Interviewer: The target is a GAF and ANTAR domain-containing protein from Streptomycetaceae.

Target sequence: MIRVAREQRLAEIFVEVADSLIDEFDVIDFLQNLSTRCVELLGVSAAGILLADQYGDLQIIAASDEHTRLLELFALQHAQGPCVECYRSGSARTNINLTDLTATAAWPQFASRARASGFTVTHALPLRLRTRIVGALSLFQAAPAPPLGIEGVALAQALGDVATIAILQQRTLEQTYVEKGQLQAALTSRILVEQAKGVLAERWQTTVDEAFVAFRKYARSQHLRLSDFARQIIEGGFDTDQIPFPVVAPPAPQ

Starting binder: MTVLEWYFAAIQLFREGESEPSDEVVEKLKQIAKENGLDFPEEQLDKLARAFVYLGFLQYKYLYKQ

Co-folded model of the target and the binder:
Amino acid sequence: MIRVAREQRLAEIFVEVADSLIDEFDVIDFLQNLSTRCVELLGVSAAGILLADQYGDLQIIAASDEHTRLLELFALQHAQGPCVECYRSGSARTNINLTDLTATAAWPQFASRARASGFTVTHALPLRLRTRIVGALSLFQAAPAPPLGIEGVALAQALGDVATIAILQQRTLEQTYVEKGQLQAALTSRILVEQAKGVLAERWQTTVDEAFVAFRKYARSQHLRLSDFARQIIEGGFDTDQIPFPVVAPPAPQ
Amino acid sequence: MTVLEWYFAAIQLFREGESEPSDEVVEKLKQIAKENGLDFPEEQLDKLARAFVYLGFLQYKYLYKQ
């Protein structure tokens, strides 16, 4: 029953994906939709898509939910996690148990943060372009977390390959925007702001939305561009205590 | 044969010498499905085969071709 419905749904999603790539499309919206399709098709709890920027640093481009986006932002800030290692090595890292000693020794902050979000298993698969790796597909499972088998890993890799196709196809349609660096440069402002929101939300123990309100209000009062201010926060060149934000005890852990 | 295996067969057609998507390639892929027990209604089979030929070509072009 579940397998028949899953096979039918896989077929429908591949048609949807193919149709989305025929005409001009927004690659960010495509990747965002693909991240939610990964959750549906693989039976995982969450997915994220990361791309290397023009400096070779991974950035979170799409996530199935906000907790996953924040977790990947945290992982990237600490240069930790399976996606960073997957990107460097070009090798998939699947069925990683976040509760065992190996994962906690390798990525202590990442594993702790992922478990706090309710995840017990993670996977990272490379976004491949011939011999280069241009990013990673990140997958997370809450308990009960059945392992991805051979077919599940193959499907995950196929979905990661679709993400890479979309990136390259948009560059072909947009003429000389073919280098990933040019696409990433156009996205840089949004990425910086998203990262700063995550840093502030963690520091203030609040939501990303509430952190953004305070962040934007302060930037406006100081006549700063949001992306320039975000960069200062990320690079540690700004004392975030100067931003007015009510300090409130965080709610009980989820 | 699973739907994912059928998709991989589309990629393989281009690796084995097909140069571009075409109605001929679509019909070859549909025949592979029929011979391997994929039981879709004909309208849906045609739509899937066209999508898989297109995606398989792009995957071949960007991930395998030179």

All structures and binding effects here are computed, not measured.

The first variant swaps binder Leu4 to Lys, Lys47 to Glu and Gln66 to Arg. Leu4 touches target Ala154 and Leu155, Lys47 meets Val15, and Gln66 grazes Arg130. How does that look for binding?

Designer: Poor; predicted binding deteriorates sharply, with no reliable pose. Charging a hydrophobic contact at position 4 may contribute. The starting binder remains the parent, which only an improvement replaces.

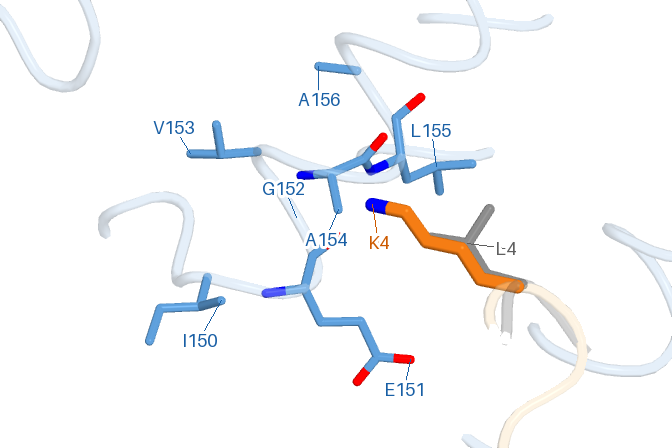
Leu4 to Lys overlaid on the parent's pose near target Ala154 and Leu155, with the old side chain gray, the new orange and the target blue. In every panel, a dashed line is a polar contact in that particular model; the text goes by what most predictions agree on, which may be fewer bonds.

Interviewer: Is binding worse or better with Val3 to Lys, Tyr7 to Leu and Tyr62 to Phe? Val3 touches target Glu7, Leu10 and Ala11, Tyr7 meets Phe14, and Tyr62 hydrogen-bonds to Gln169 and Thr172.

Designer: Far worse, in the prediction. No trustworthy pose emerges, so I can't apportion blame.

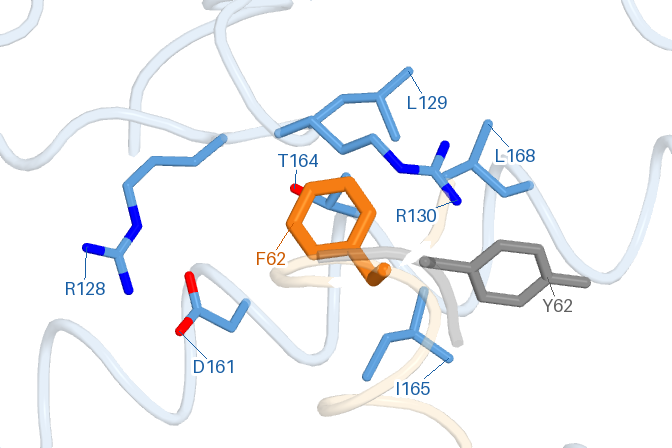
Tyr62 to Phe overlaid on the parent's pose near target Ile165 and Leu168.

Interviewer: Does Gln66 to Trp alone, beside target Arg130, improve recognition?

Designer: No, predicted recognition worsens. Tryptophan also only grazes Arg130, so the contacts don't explain it.

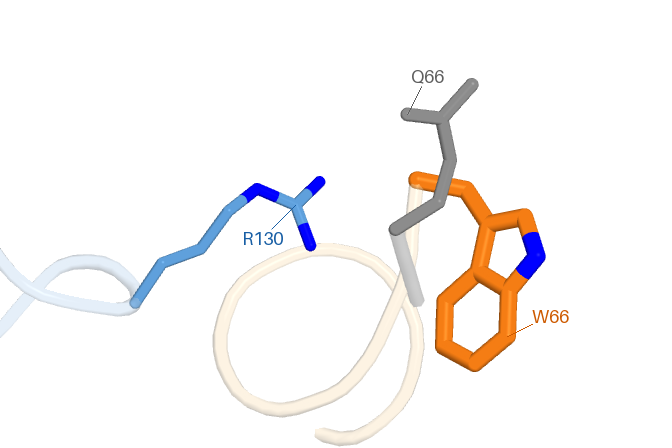
Gln66 to Trp beside target Arg130.

Interviewer: Tell me if Val3 to Leu, Phe52 to Arg and Tyr54 to Asn compromise binding. Val3 sits by target Leu10, Phe52 against Phe14, and Tyr54 across Ala18, Leu21 and Ile22.

Designer: Yes, modelled binding is severely compromised. Leu3 keeps most contacts, but Arg52 leaves target Phe14 and Asn54 retains only Ile22. Losing two aromatic rings probably uncovers hydrophobic surface.

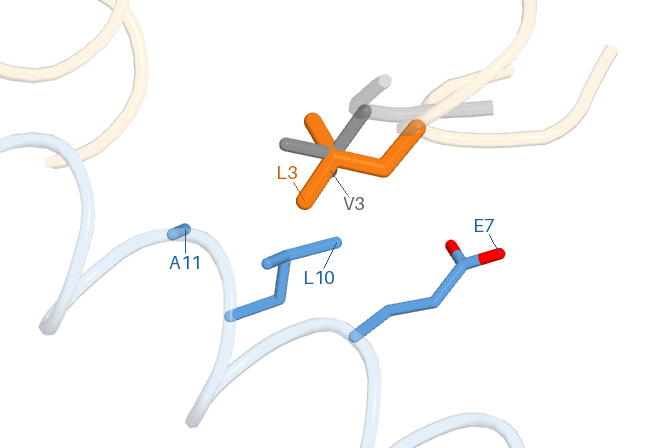
Val3 to Leu near target Glu7, Leu10 and Ala11.

Interviewer: Rate Phe52 to Trp, Gln59 to Ile and Tyr62 to Asp. Phe52 touches target Phe14, Gln59 hydrogen-bonds to Asp161, and Tyr62 lies across Ile165, Leu168 and Gln169.

Designer: Very harmful, most likely. Trp52 adds target Leu10, but Ile59 loses the hydrogen bond and Asp62 keeps only Leu168. Aspartate seems too short and charged to replace that tyrosine.

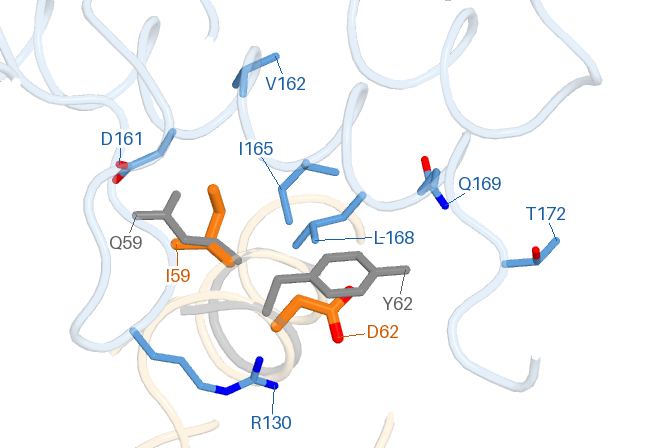
Tyr62 to Asp and Gln59 to Ile near target Asp161, Ile165 and Leu168.

Interviewer: How do Leu4 to Lys, Tyr54 to Leu and Gln66 to Arg look? The originals sit by target Leu155, Leu21 and Arg130, respectively.

Designer: Poor; expected binding falls steeply, without a dependable pose. Lys4 is again a suspect, though it isn't isolated.

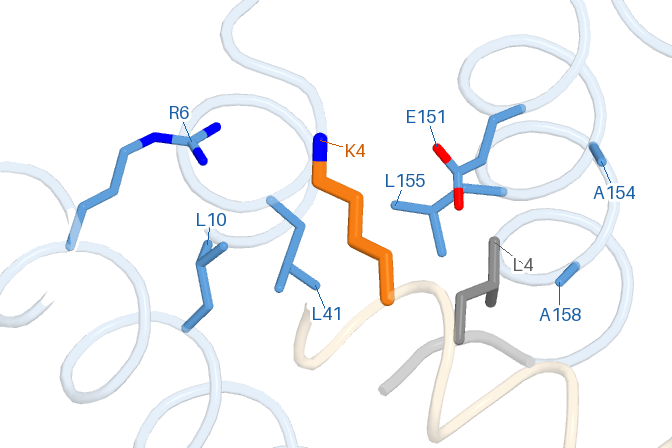
Leu4 to Lys near target Ala154 and Leu155.

Interviewer: Binder Asp46 has no steady target contact. Is binding worse or better with Asp46 to Glu?

Designer: Neither; it is predicted to be about unchanged. Glutamate keeps the charge and also stays off the target, which may be why.

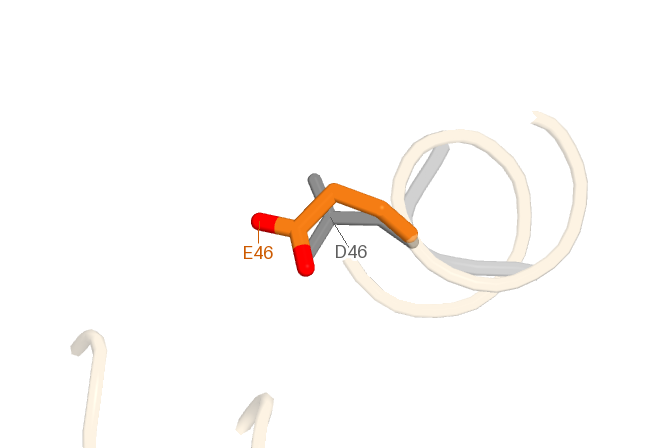
Asp46 to Glu, with no target residue nearby.

Interviewer: Binder Leu58 rests against target Ile165 and Gln169. Does Leu58 to Glu improve recognition?

Designer: No, computed recognition worsens. Glu58 hydrogen-bonds to Gln169, while binder Tyr62 loses its bond there and Tyr54 loses its bond to target Leu21. The new polar contact may compete with existing ones.

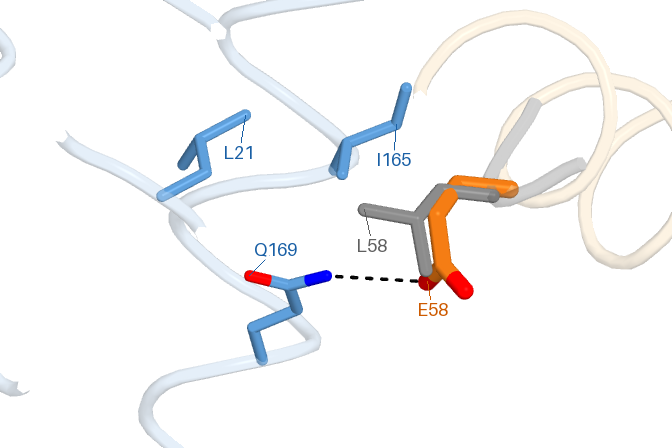
Leu58 to Glu near target Leu21, Ile165 and Gln169.

Interviewer: Tell me if Pro21 to Val, Gln59 to Ala and Gln66 to Arg compromise binding. Pro21 lies in a loop off the interface, Gln59 contacts target Asp161 and Ile165, and Gln66 grazes Arg130.

Designer: They don't; predicted binding strengthens, and this becomes the parent. Val21 makes no steady contact, while Ala59 and Arg66 only brush the target. Binder Phe52 gains target Ala11. The hydrogen bond to Asp161 appears dispensable, but no single swap can take the credit.

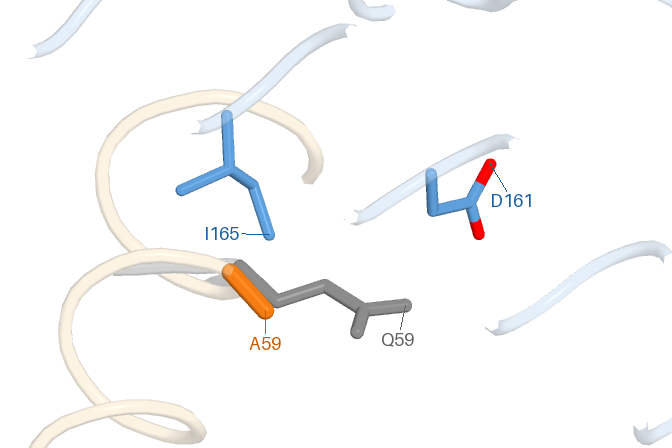
Gln59 to Ala near target Asp161 and Ile165.

Interviewer: Rate Trp6 to Leu, in the binder's first helix, where tryptophan has no lasting target contact.

Designer: Beneficial, most likely, and it joins the parent. Leu6 stays off the target too. Binder Phe40 takes over target Ala11 from Phe52, while Tyr7 leaves target Phe14 and Tyr54 leaves Ala18. The smaller side chain may let the helices settle differently, though the contacts don't establish that.

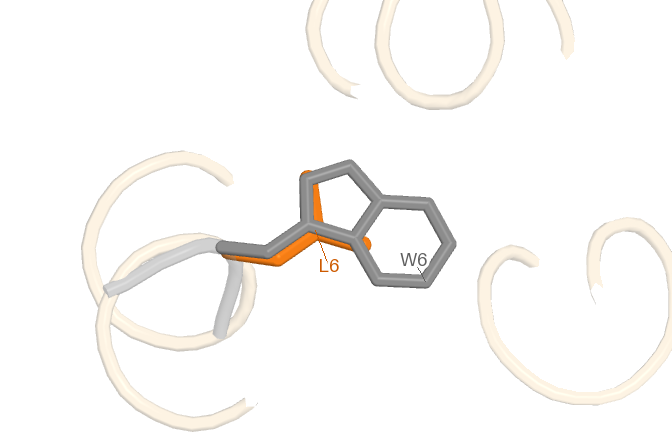
Trp6 to Leu, with no target residue nearby.

Interviewer: How do Phe40 to Asp, Leu55 to Met and Ala59 to Leu look? Phe40 touches target Gln8 and Ala11, Leu55 meets Ala18, and Ala59 brushes Ile165.

Designer: Poor; modelled binding deteriorates greatly. Met55 and Leu59 add packing, but Asp40 loses contact, and binder Tyr54 and Tyr62 each lose a hydrogen bond. The missing ring or added bulk could be responsible.

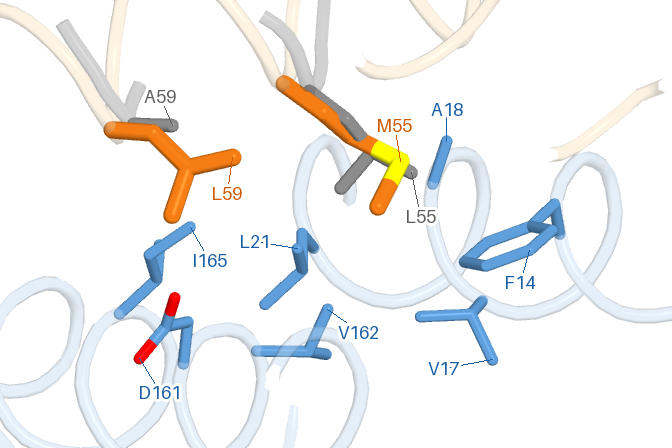
Leu55 to Met and Ala59 to Leu near target Phe14, Ala18, Asp161 and Ile165.

Interviewer: Is binding worse or better with Lys34 to Arg, off the interface in the binder's second helix?

Designer: Neither, by prediction. Arginine preserves the charge and finds no steady partner on the target, so little change makes sense.

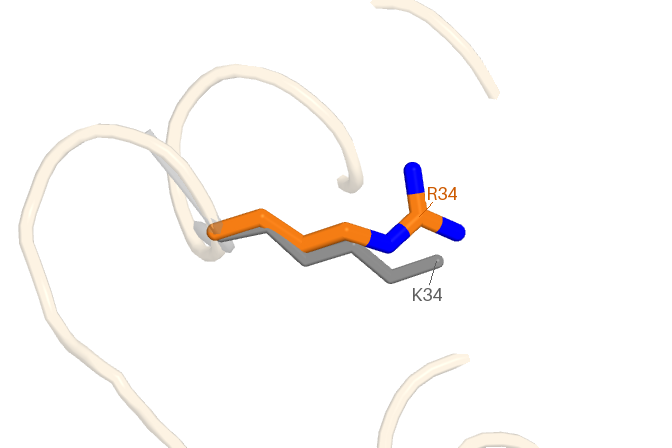
Lys34 to Arg, with no target residue nearby.

Interviewer: Do Phe8 to Glu, Lys28 to Arg and Tyr54 to Phe improve recognition? Phe8 grazes target Ala154, Lys28 has no steady contact, and Tyr54 hydrogen-bonds to Gln169 and the Leu21 backbone.

Designer: No; predicted recognition is essentially unaffected. Phe54 loses both bonds but covers target Ala18, Leu21 and Ile22. The ring may matter more than its hydroxyl, although new contacts elsewhere could compensate.

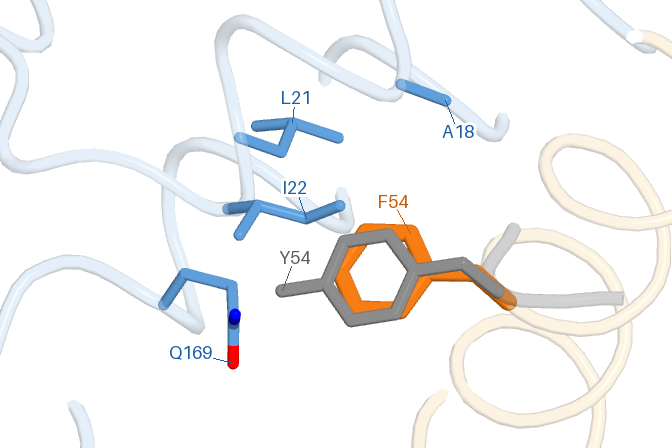
Tyr54 to Phe near target Ala18, Leu21, Ile22 and Gln169.

Interviewer: Tell me if Val3 to Leu alone compromises binding. Valine nestles against target Glu7, Leu10 and Ala11, and its backbone hydrogen-bonds to Glu7.

Designer: Yes, computed binding suffers badly. Leucine keeps Leu10 and Ala11 but loses both interactions with Glu7. That hydrogen bond survives in the earlier variant containing Leu3, so a poor fit for the longer side chain is the more consistent inference.

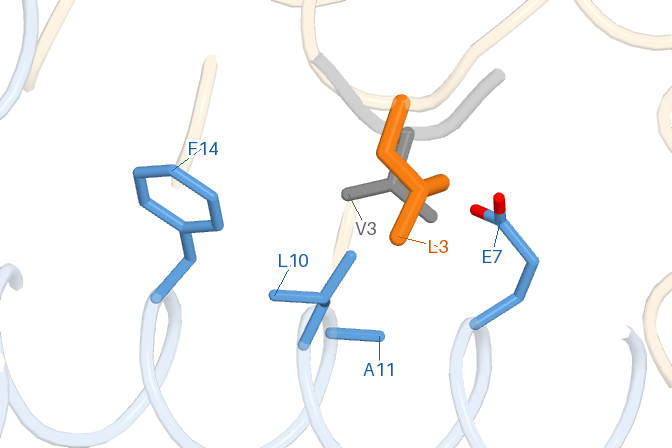
Val3 to Leu near target Glu7, Leu10, Ala11 and Phe14.

Interviewer: Rate Leu4 to Lys, Gln44 to Glu and Leu55 to Pro. Leu4 touches target Ala154 and Leu155, Gln44 now lacks a steady contact, and Leu55 meets Ala18.

Designer: Very harmful, most likely, with no convincing pose. Besides the charge at position 4, proline may disrupt the binder's third helix.

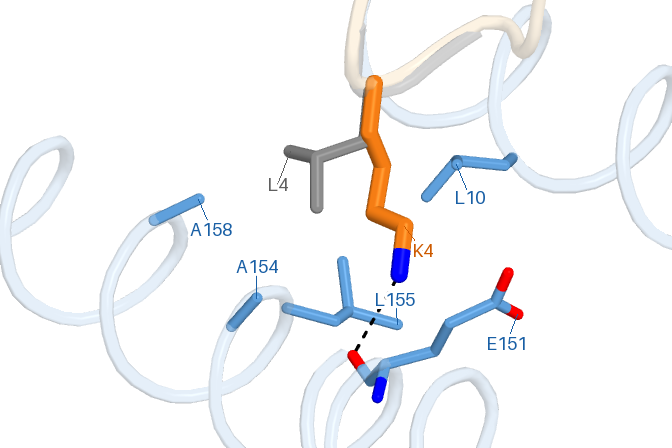
Leu4 to Lys near target Glu151, Ala154 and Leu155.

Interviewer: Binder Leu48 touches target Ala11. How does Leu48 to Tyr look?

Designer: Unremarkable, with predicted binding about unchanged. Tyrosine reaches target Val15 and hydrogen-bonds to Glu12, but binder Phe40 loses Ala11. The gains and losses may cancel.

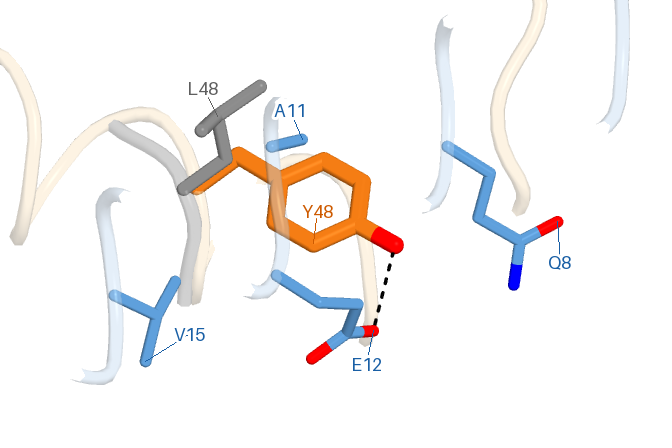
Leu48 to Tyr near target Ala11, Glu12 and Val15.

Interviewer: Is binding worse or better with Val3 to Gly, Phe52 to Tyr and Leu55 to Lys? The originals touch target Leu10, Phe14 and Ala18, respectively.

Designer: Much worse, as modelled, and the pose is uncertain. Glycine removes a side chain and lysine puts charge by a hydrophobic surface; either could hurt.

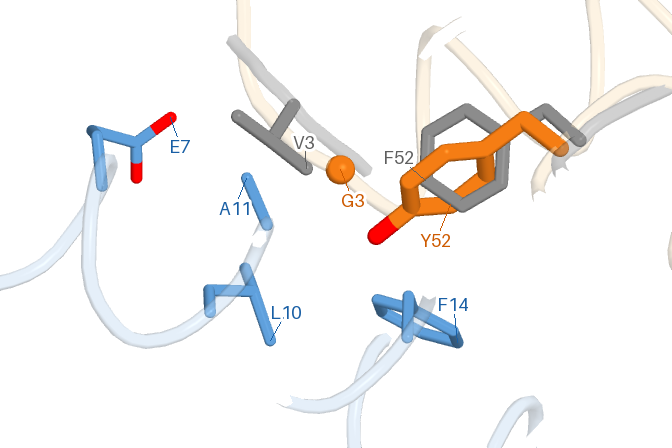
Val3 to Gly and Phe52 to Tyr overlaid on the parent's pose near target Glu7, Leu10, Ala11 and Phe14.

Interviewer: Which design is best overall?

Designer: The parent carrying Trp6 to Leu, Pro21 to Val, Gln59 to Ala and Gln66 to Arg. It is predicted to bind far better than the start, with a confidently modelled interface.

Final binder: MTVLELYFAAIQLFREGESEVSDEVVEKLKQIAKENGLDFPEEQLDKLARAFVYLGFLAYKYLYKR

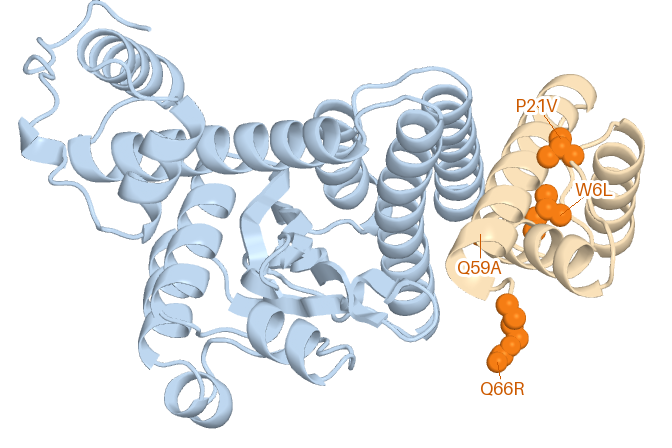
The final complex, with the target pale blue, the binder pale orange and the changed side chains as orange spheres.

Interviewer: What does this target want from a binder?

Designer: The predictions favor well-fitted hydrophobic side chains against its helices. Binder Val3 suits the spot by target Glu7, Leu10 and Ala11, and Leu58 suits Ile165 and Gln169; single swaps support both.

Contacts and combined swaps suggest keeping binder Leu4 against target Ala154 and Leu155, and Leu55 against Ala18. They also favor aromatic rings: binder Phe40 on target Ala11, Phe52 on Phe14, Tyr54 or Phe54 on Leu21 and Ile22, and Tyr62 on Ile165 and Leu168, with hydrogen bonds to Gln169 and Thr172. Off the interface, they prefer leucine to tryptophan at binder position 6.

They argue against charges at those hydrophobic contacts, leucine at position 3, tryptophan at 66 and probably proline within the third helix. Extra contacts alone don't ensure better predicted binding.